# Binder design on a helical face of a GntR family regulator

This site asks a binder to cover exposed hydrophobic side chains while accommodating the lysines, arginines and polar groups around them. The target is a GntR family transcriptional regulator from Alphaproteobacteria, possibly a single domain of it, and the starting design is a helical minibinder of 81 residues. All structures and outcomes here are computed predictions, untested by experiment.

Target sequence: MPSPTLSLHDIADFPVVRFRSVAADSGYGPAWCAEMDALIEGGARFVLIYPKAERDETHEDRKVRGAWLKQNKDRLAKVCLGLIVVESDAARRAELEAMLPNLVRAFGTPQVATGSMDEAQVLARRLLAGEALDVV

Starting design: SLTEEELERMAREELERVYEEKFEEAYRRGKRSLSDFSEAELQEVKNEAIERSIYGFPLEMLVRLLPEVLREAAERFWARQ

Backbone model:
């Protein structure tokens, strides 16, 4: 069983895991990596929902998280069924969707964008039920 | 912390590095200019440049920089061959 509480990831609805973008203060990268390790070590399969951040991540945090993702791609792919990104702006969502194939290849997990948290929750449950989602 | 301008400069350098590696590989296979690449080959070079760079830089920034850096890197690389 994963830890009942994490600081950056909301696991109250596990196996639907939501990122708390408001908690991602500068320097959050190492804590993010530790939480991802804990989620993987828990051994149960899960789906991630990440709302679009309103502010840019620092370069240092991006580098730390990027290194972890590169090193742990295969570990994550065994348990993470996918990442759902929430982007409410239709134009920005279309731009993101055009880039998702590159992200899937780099990170090794299915990814999809949606317009709202409510839609993301529905998609997460469908993915957990074994449905394949179109990745743009 | 880095400014947007500094981060962009670093992203350009990383994309250029990846492009130069791919151009060197292509040169060894017989390519002699950017026009020797098919559209599919160019897209794959761009895809790899994003995939290798995304771990350290925002995706939106990389996508914006891709065409400009490709042209600049190609001009420099093929001119010296």
């Amino acid at each position: 069983m994963p830890s009942p509480t994490l600081s950056l990831h909301d696991i109250a609805d596990f196996p639907v895991v939501r990122f708390r973008s408001v908690a991602a203060d500068s320097g959050y990268g190492p804590a993010w990596c530790a939480e991802m390790d804990a989620l993987i070590e828990g051994g149960a399969r899960f789906v991630l929902i990440y709302p679009k951040a309103e502010r840019d991540e620092t370069h240092e945090d991006r580098k730390v998280r990027g290194a972890w993702l590169k090193q742990n791609k295969d570990r994550l792919a065994k348990v993470c069924l996918g990442l759902i990104v929430v982007e409410s702006d239709a134009a920005r969502r279309a731009e993101l969707e055009a880039m998702l194939p590159n992200l899937v290849r780099a990170f090794g997990t299915p990814q999809v964008a949606t317009g709202s948290m409510d839609e993301a929750q529905v998609l997460a449950r469908r993915l957990l039920a074994g449905e394949a989602l179109d990745v743009v | 912390s880095l400014t947007e301008e500094e981060l962009e400069r670093m992203a350009r350098e990383e994309l250029e590095r990846v492009y130069e590696e791919k151009f060197e590989e292509a040169y060894r296979r017989g390519k002699r200019s950017l026009s020797d690449f098919s559209e599919a080959e160019l897209q794959e070079v761009k895809n790899e440049a994003i995939e290798r760079s995304i771990y350290g830089f925002p995706l939106e920034m990389l996508v914006r920089l891709l065409p400009e850096v490709l042209r600049e890197a190609a001009e420099r690389f093929w001119a010296r061959q």

Every swap is in the binder, and each candidate is built from and compared with the best design so far.

## Candidate 1

Swapping E to F at position 51, Y to F at 55 and G to D at 56 is predicted to weaken binding. No reliable pose emerges. These helix 2 swaps remove the charge that pairs with target R105 and the hydroxyl that likely bonds to target A106's backbone, so lost polar contacts may be responsible.

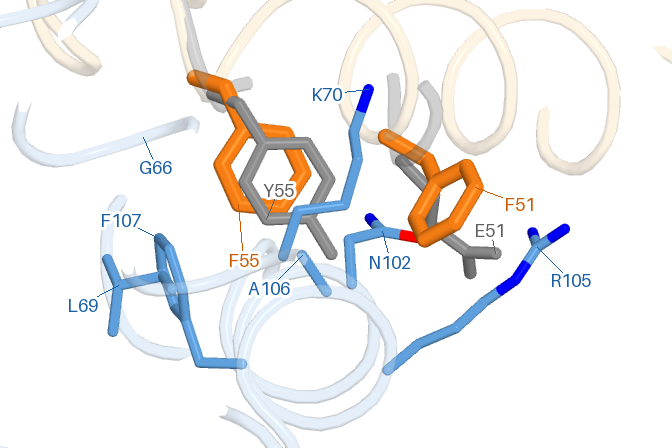
Y to F at 55 and E to F at 51 near target K70, R105 and A106, with old side chains gray, new ones orange and target residues blue. Here and below, any dashes link polar atoms that lie close in one sampled model; some don't hold up in repeat predictions, and the text doesn't count them.

## Candidate 2

E to R at position 60 with V to A at 63 is computed to be favorable. On helix 3, position 60 trades a salt bridge with target R92 for one with E95, keeping a like charge nearby either way. The smaller A63 still touches target M99. The contacts leave the gain unexplained, and both swaps carry forward.

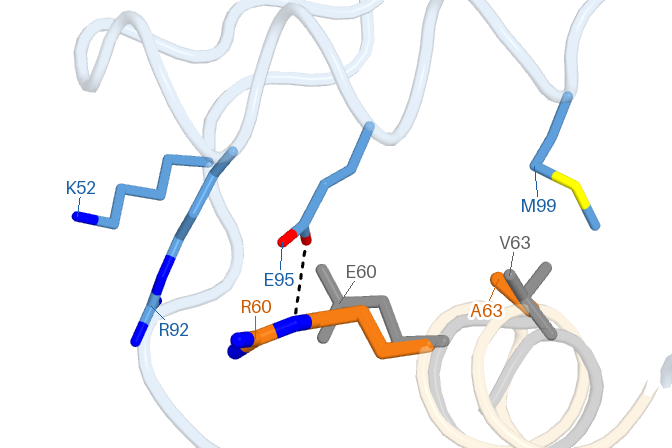
E to R at 60 and V to A at 63, with target R92, E95 and M99.

## Candidate 3

With I to L at position 50, Y to M at 55 and R to K at 60, the design is predicted to bind far more weakly. Its placement is uncertain. Losing the ring that lies against target G66, L69, K70 and F107 may matter, but no swap is isolated.

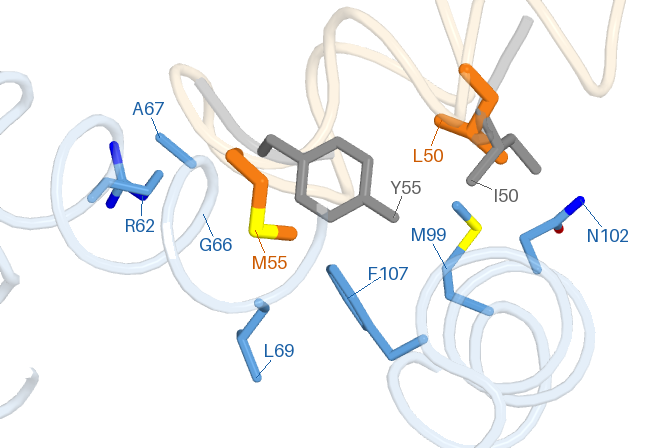
Y to M at 55 and I to L at 50, with target G66, M99 and F107.

## Candidate 4

F to M at position 57, L to E at 59 and A to M at 63 together are inferior by the score. The model finds no dependable pose. Binder L59 had rested on target M99 and L103, a nonpolar surface that probably suits a carboxylate poorly.

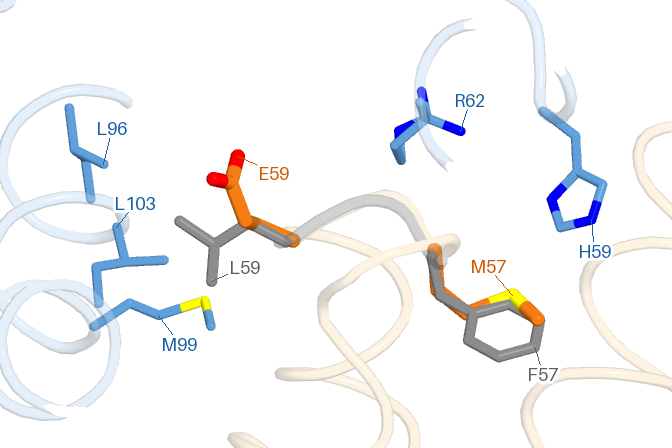
L to E at 59 and F to M at 57, with target H59, M99 and L103.

## Candidate 5

The combination of E to D at position 44, F to V at 57 and P to G at 58 is computed to be highly unfavorable. No clear binding mode remains. The binder's loop had set F57 against target H59 and P58 against R62; smaller residues may loosen both the packing and the loop.

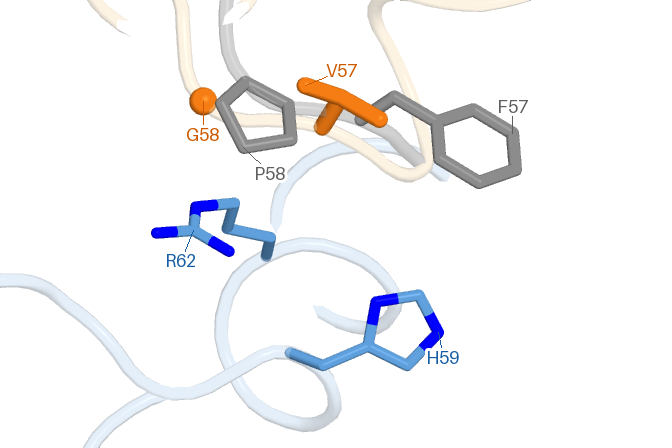
F to V at 57 and P to G at 58, with target H59 and R62.

## Candidate 6

Y to E at position 55 and F to P at 57 are predicted to weaken binding sharply. The complex cannot be placed reliably. Two aromatic contacts go at once, including the one with target H59, and proline may also distort the loop.

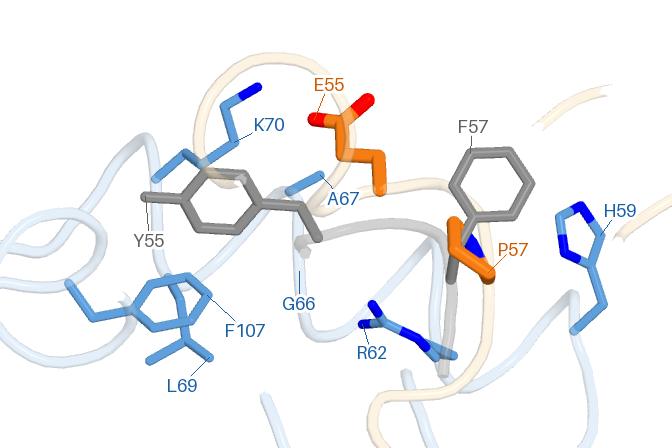
Y to E at 55 and F to P at 57, with target H59, K70 and F107.

## Candidate 7

Changing L to N at position 2 and R to Q at 60 is computed to be unfavorable. The pose is unresolved. The swaps remove a nonpolar contact with target H59 and the salt bridge to target E95, and either could matter.

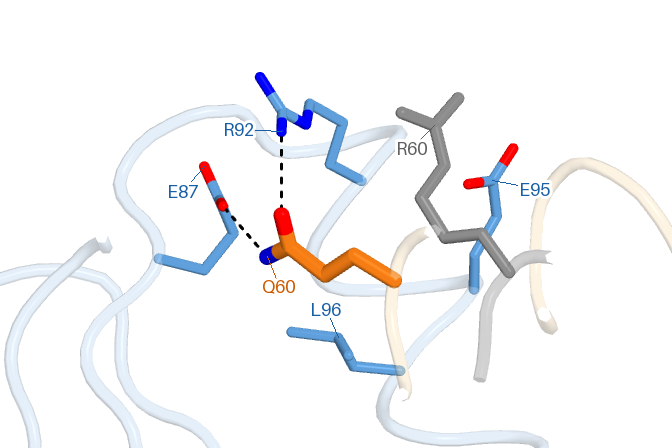
R to Q at 60, with target R92 and E95.

## Candidate 8

N to A at position 47, Y to D at 55 and R to H at 60 give a design predicted to bind more tightly. Binder A47 gives up a hydrogen bond to target N102 but fits against N102, R105 and A106. D55 replaces broad aromatic packing with a salt bridge to target K70, and H60 hydrogen-bonds to target R92 without the earlier like-charge pairing.

Binder Q43, E44 and K46 also reach the target, while L7 and G56 leave target H59. This suggests a shift toward N102 and R105, though no single swap can take credit. All three are kept.

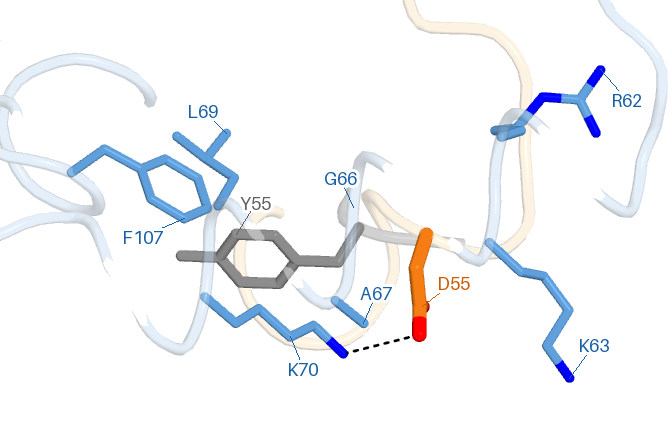
Y to D at 55, with target K63, G66 and K70.

## Candidate 9

The pair L to F at position 66 and L to R at 70 is inferior by the score. On helix 3, position 66 touches target M99 before and after, and position 70 has no lasting contact. Binder Q43, E44 and K46 lose their new contacts, so the cost may be indirect.

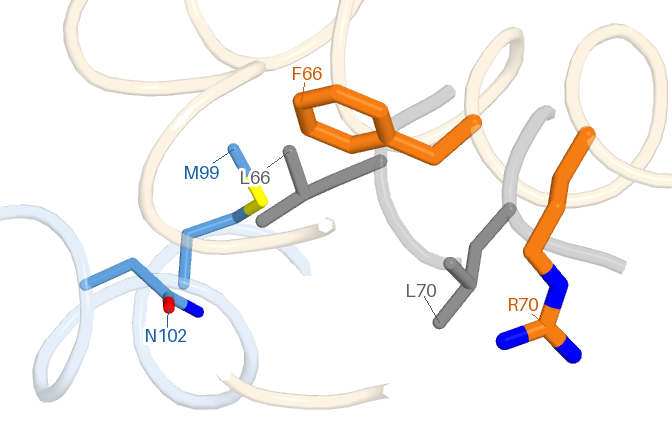
L to F at 66 and L to R at 70, with target M99 and N102.

## Candidate 10

E to R at position 24, A to D at 40 and I to L at 50 are predicted to strengthen binding. Binder D40 adds a salt bridge to target R105 from helix 2, a plausible source of the gain. L50 meets target M99, N102 and L103 as isoleucine did, and R24 makes no persistent contact. All three carry forward.

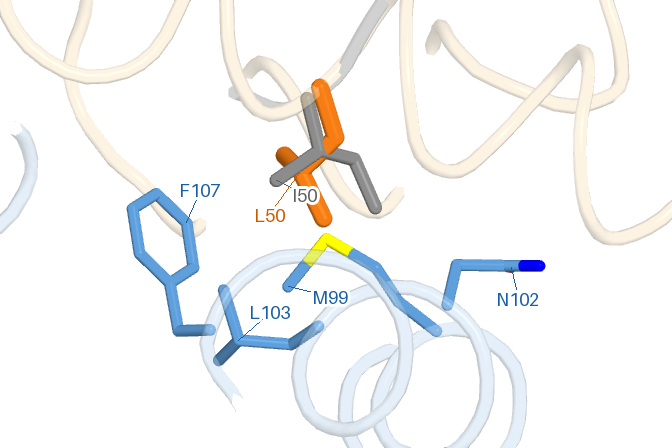
I to L at 50, with target M99, N102 and L103.

## Candidate 11

A to L at position 47 with L to R at 66 is far inferior by the score. Binder L47 keeps alanine's partners, but R66 only grazes target M99 and N102, and the contacts of binder D40, Q43 and E44 disappear. Extra bulk at 47 may push helix 2 away, or charge may be unwelcome at 66.

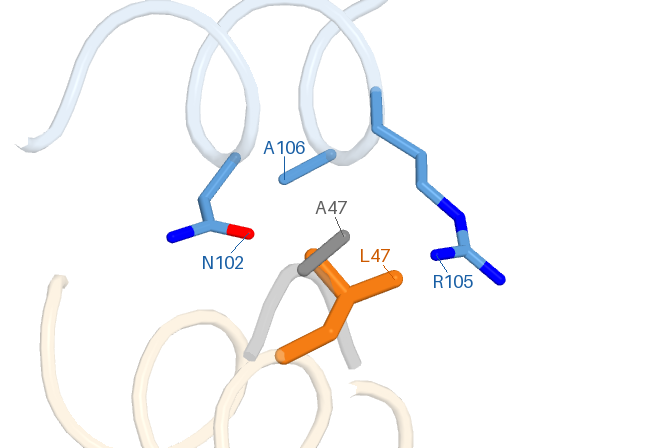
A to L at 47, with target N102, R105 and A106.

## Candidate 12

With L to F at position 66 and P to Q at 67, the design is predicted to bind much more tightly. Position 66 moves from target N102 onto M99, a good chemical match for an aromatic ring. Q67 only brushes target A98, but removing proline may steady helix 3. F66 also appears in candidate 9, so its value may depend on the accompanying changes. Both swaps stay.

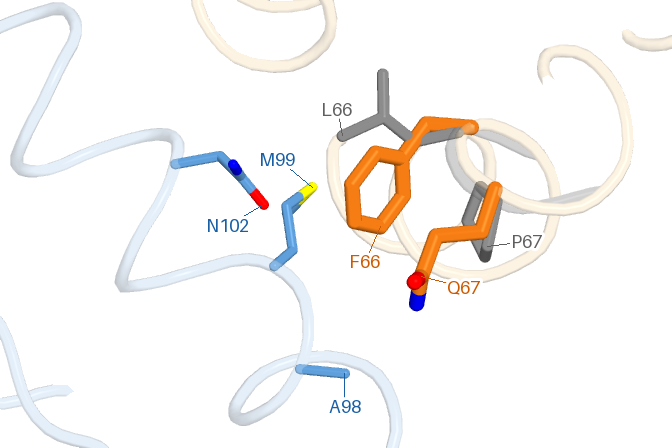
L to F at 66 and P to Q at 67, with target A98, M99 and N102.

## Candidate 13

Swapping E to Q at position 51, R to K at 52 and A to H at 63 is computed to be strongly unfavorable. No trustworthy pose results. Glutamine cannot keep binder E51's salt bridge, now with target K73, and histidine may crowd target E95 and M99.

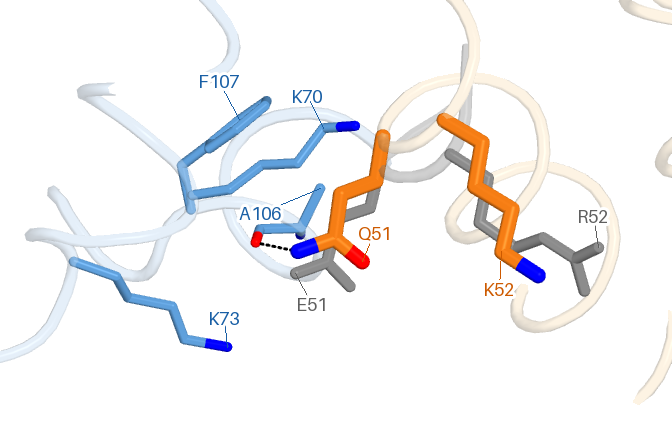
E to Q at 51 and R to K at 52, with target K70 and K73.

## Candidate 14

E to R at position 39 and L to R at 70 are predicted to weaken binding greatly. Neither position holds a target contact before or after. Even so, binder D40 and Q43 release target R105 and N102, while L2, L7 and M10 settle on target H59. Added positive charge or disturbed packing within the binder could explain the shift.

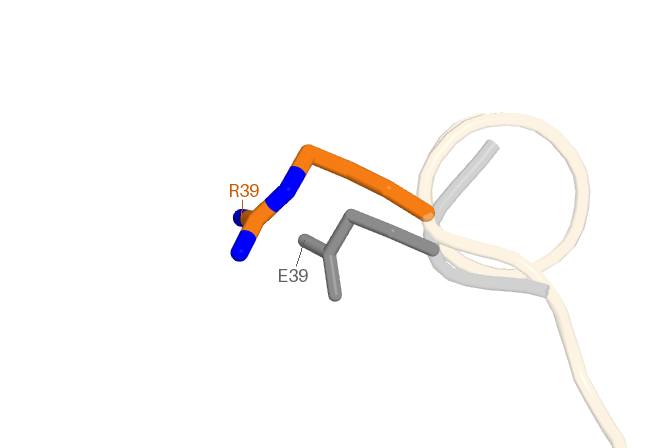
E to R at 39, with the old binder overlaid on the new pose and no target residue close enough to draw.

## Candidate 15

E to Y at position 44, K to L at 46 and P to I at 58 are much inferior by the score. The binding mode becomes uncertain. Binder E44's salt bridge to target R105 is no longer possible, and the residues lying against target N102 and R62 change too, so the cause cannot be singled out.

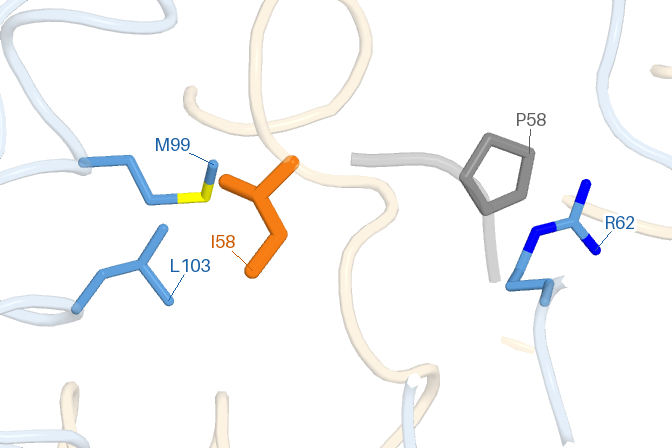
P to I at 58, overlaid on the earlier design's pose, with target R62, M99 and L103.

## Candidate 16

Q to I at position 43 with L to R at 70 is predicted to bind far more weakly. Binder Q43's two hydrogen bonds to target N102 vanish, along with the contacts of D40, E44 and K46. Binder R70 again has no stable partner. It accompanies a loss each time it appears, but is never tried alone.

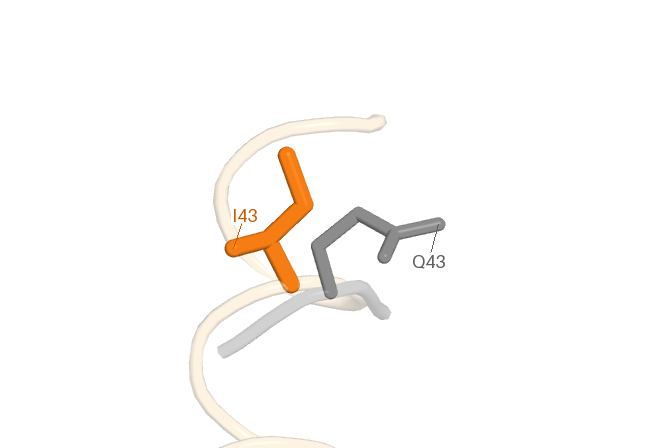
Q to I at 43, with the old binder overlaid on the new pose and no target residue near enough to show.

## Candidate 17

E to Q at position 44, L to M at 59 and L to F at 62 are computed to be very unfavorable. Binder Q44 keeps only a hydrogen bond to target R105 in place of the salt bridge. M59 extends its reach from target M99 to L96 and L103, while position 62 still hardly meets M99. The lost charge may outweigh the wider packing.

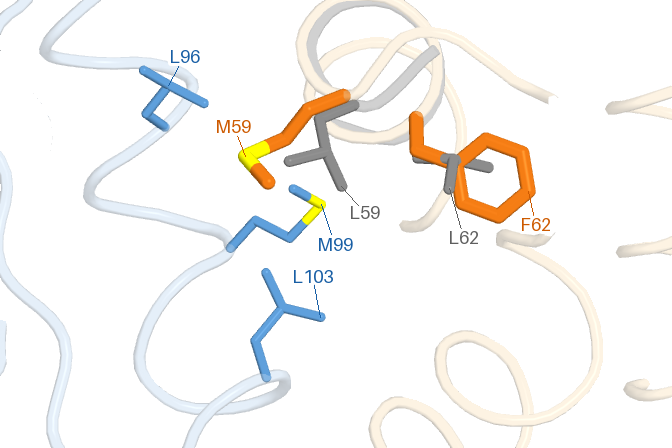
L to M at 59 and L to F at 62, with target L96, M99 and L103.

## Candidate 18

L to V at position 62 and F to Y at 66 are predicted to weaken binding. Binder V62 remains marginal, while Y66 stays on target M99 and adds hydrogen bonds to N102 and the backbone of A98. However, binder E44 loses its packing on target R105, and A47 leaves N102. The new bonds may come at the expense of helix 2's fit.

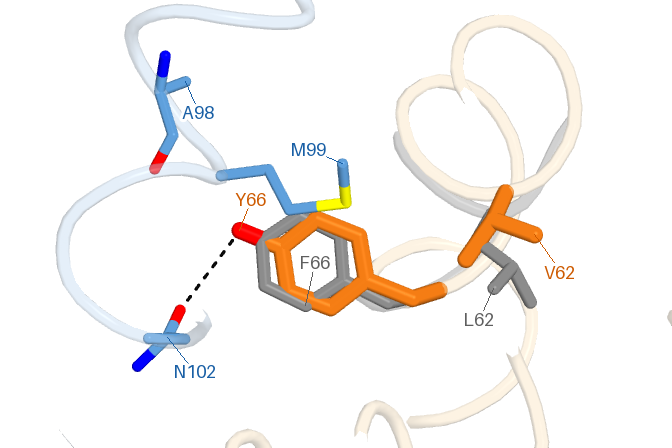
F to Y at 66 and L to V at 62, with target A98, M99 and N102.

## What the target wants

The best design is candidate 12, which combines the swaps of candidates 2, 8, 10 and 12. It is far superior to the start by the score, and its interface is predicted with confidence.

Final design: SLTEEELERMAREELERVYEEKFREAYRRGKRSLSDFSEDELQEVKAEALERSIDGFPLHMLARLFQEVLREAAERFWARQ

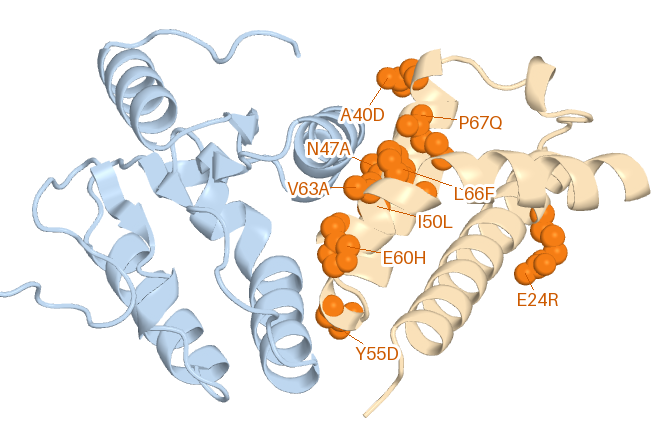
The final complex, with the target pale blue, the binder pale orange and side chains that differ from the start as orange spheres.

The predictions favor acids along binder helix 2 that meet the target's positive charges: D40 and E44 with R105, E51 with K73, and D55 with K70. Binder Q43 and K46 engage target N102, with a small A47 alongside. They also favor nonpolar cover, with binder L50, L59, A63 and F66 on target M99, I54 on F107 and P58 on R62, and glutamine over proline at 67 when paired with F66.

Designs fare worse when they neutralize 44 or 51, enlarge 47 or 63, put charge at 59 or 66, replace P58, or carry arginine at 70. These swaps all come in groups, so each warning is an inference. Renewed contact between the binder's N-terminal end and target H59 repeatedly accompanies a loss, suggesting that the hold on N102 and R105 matters more.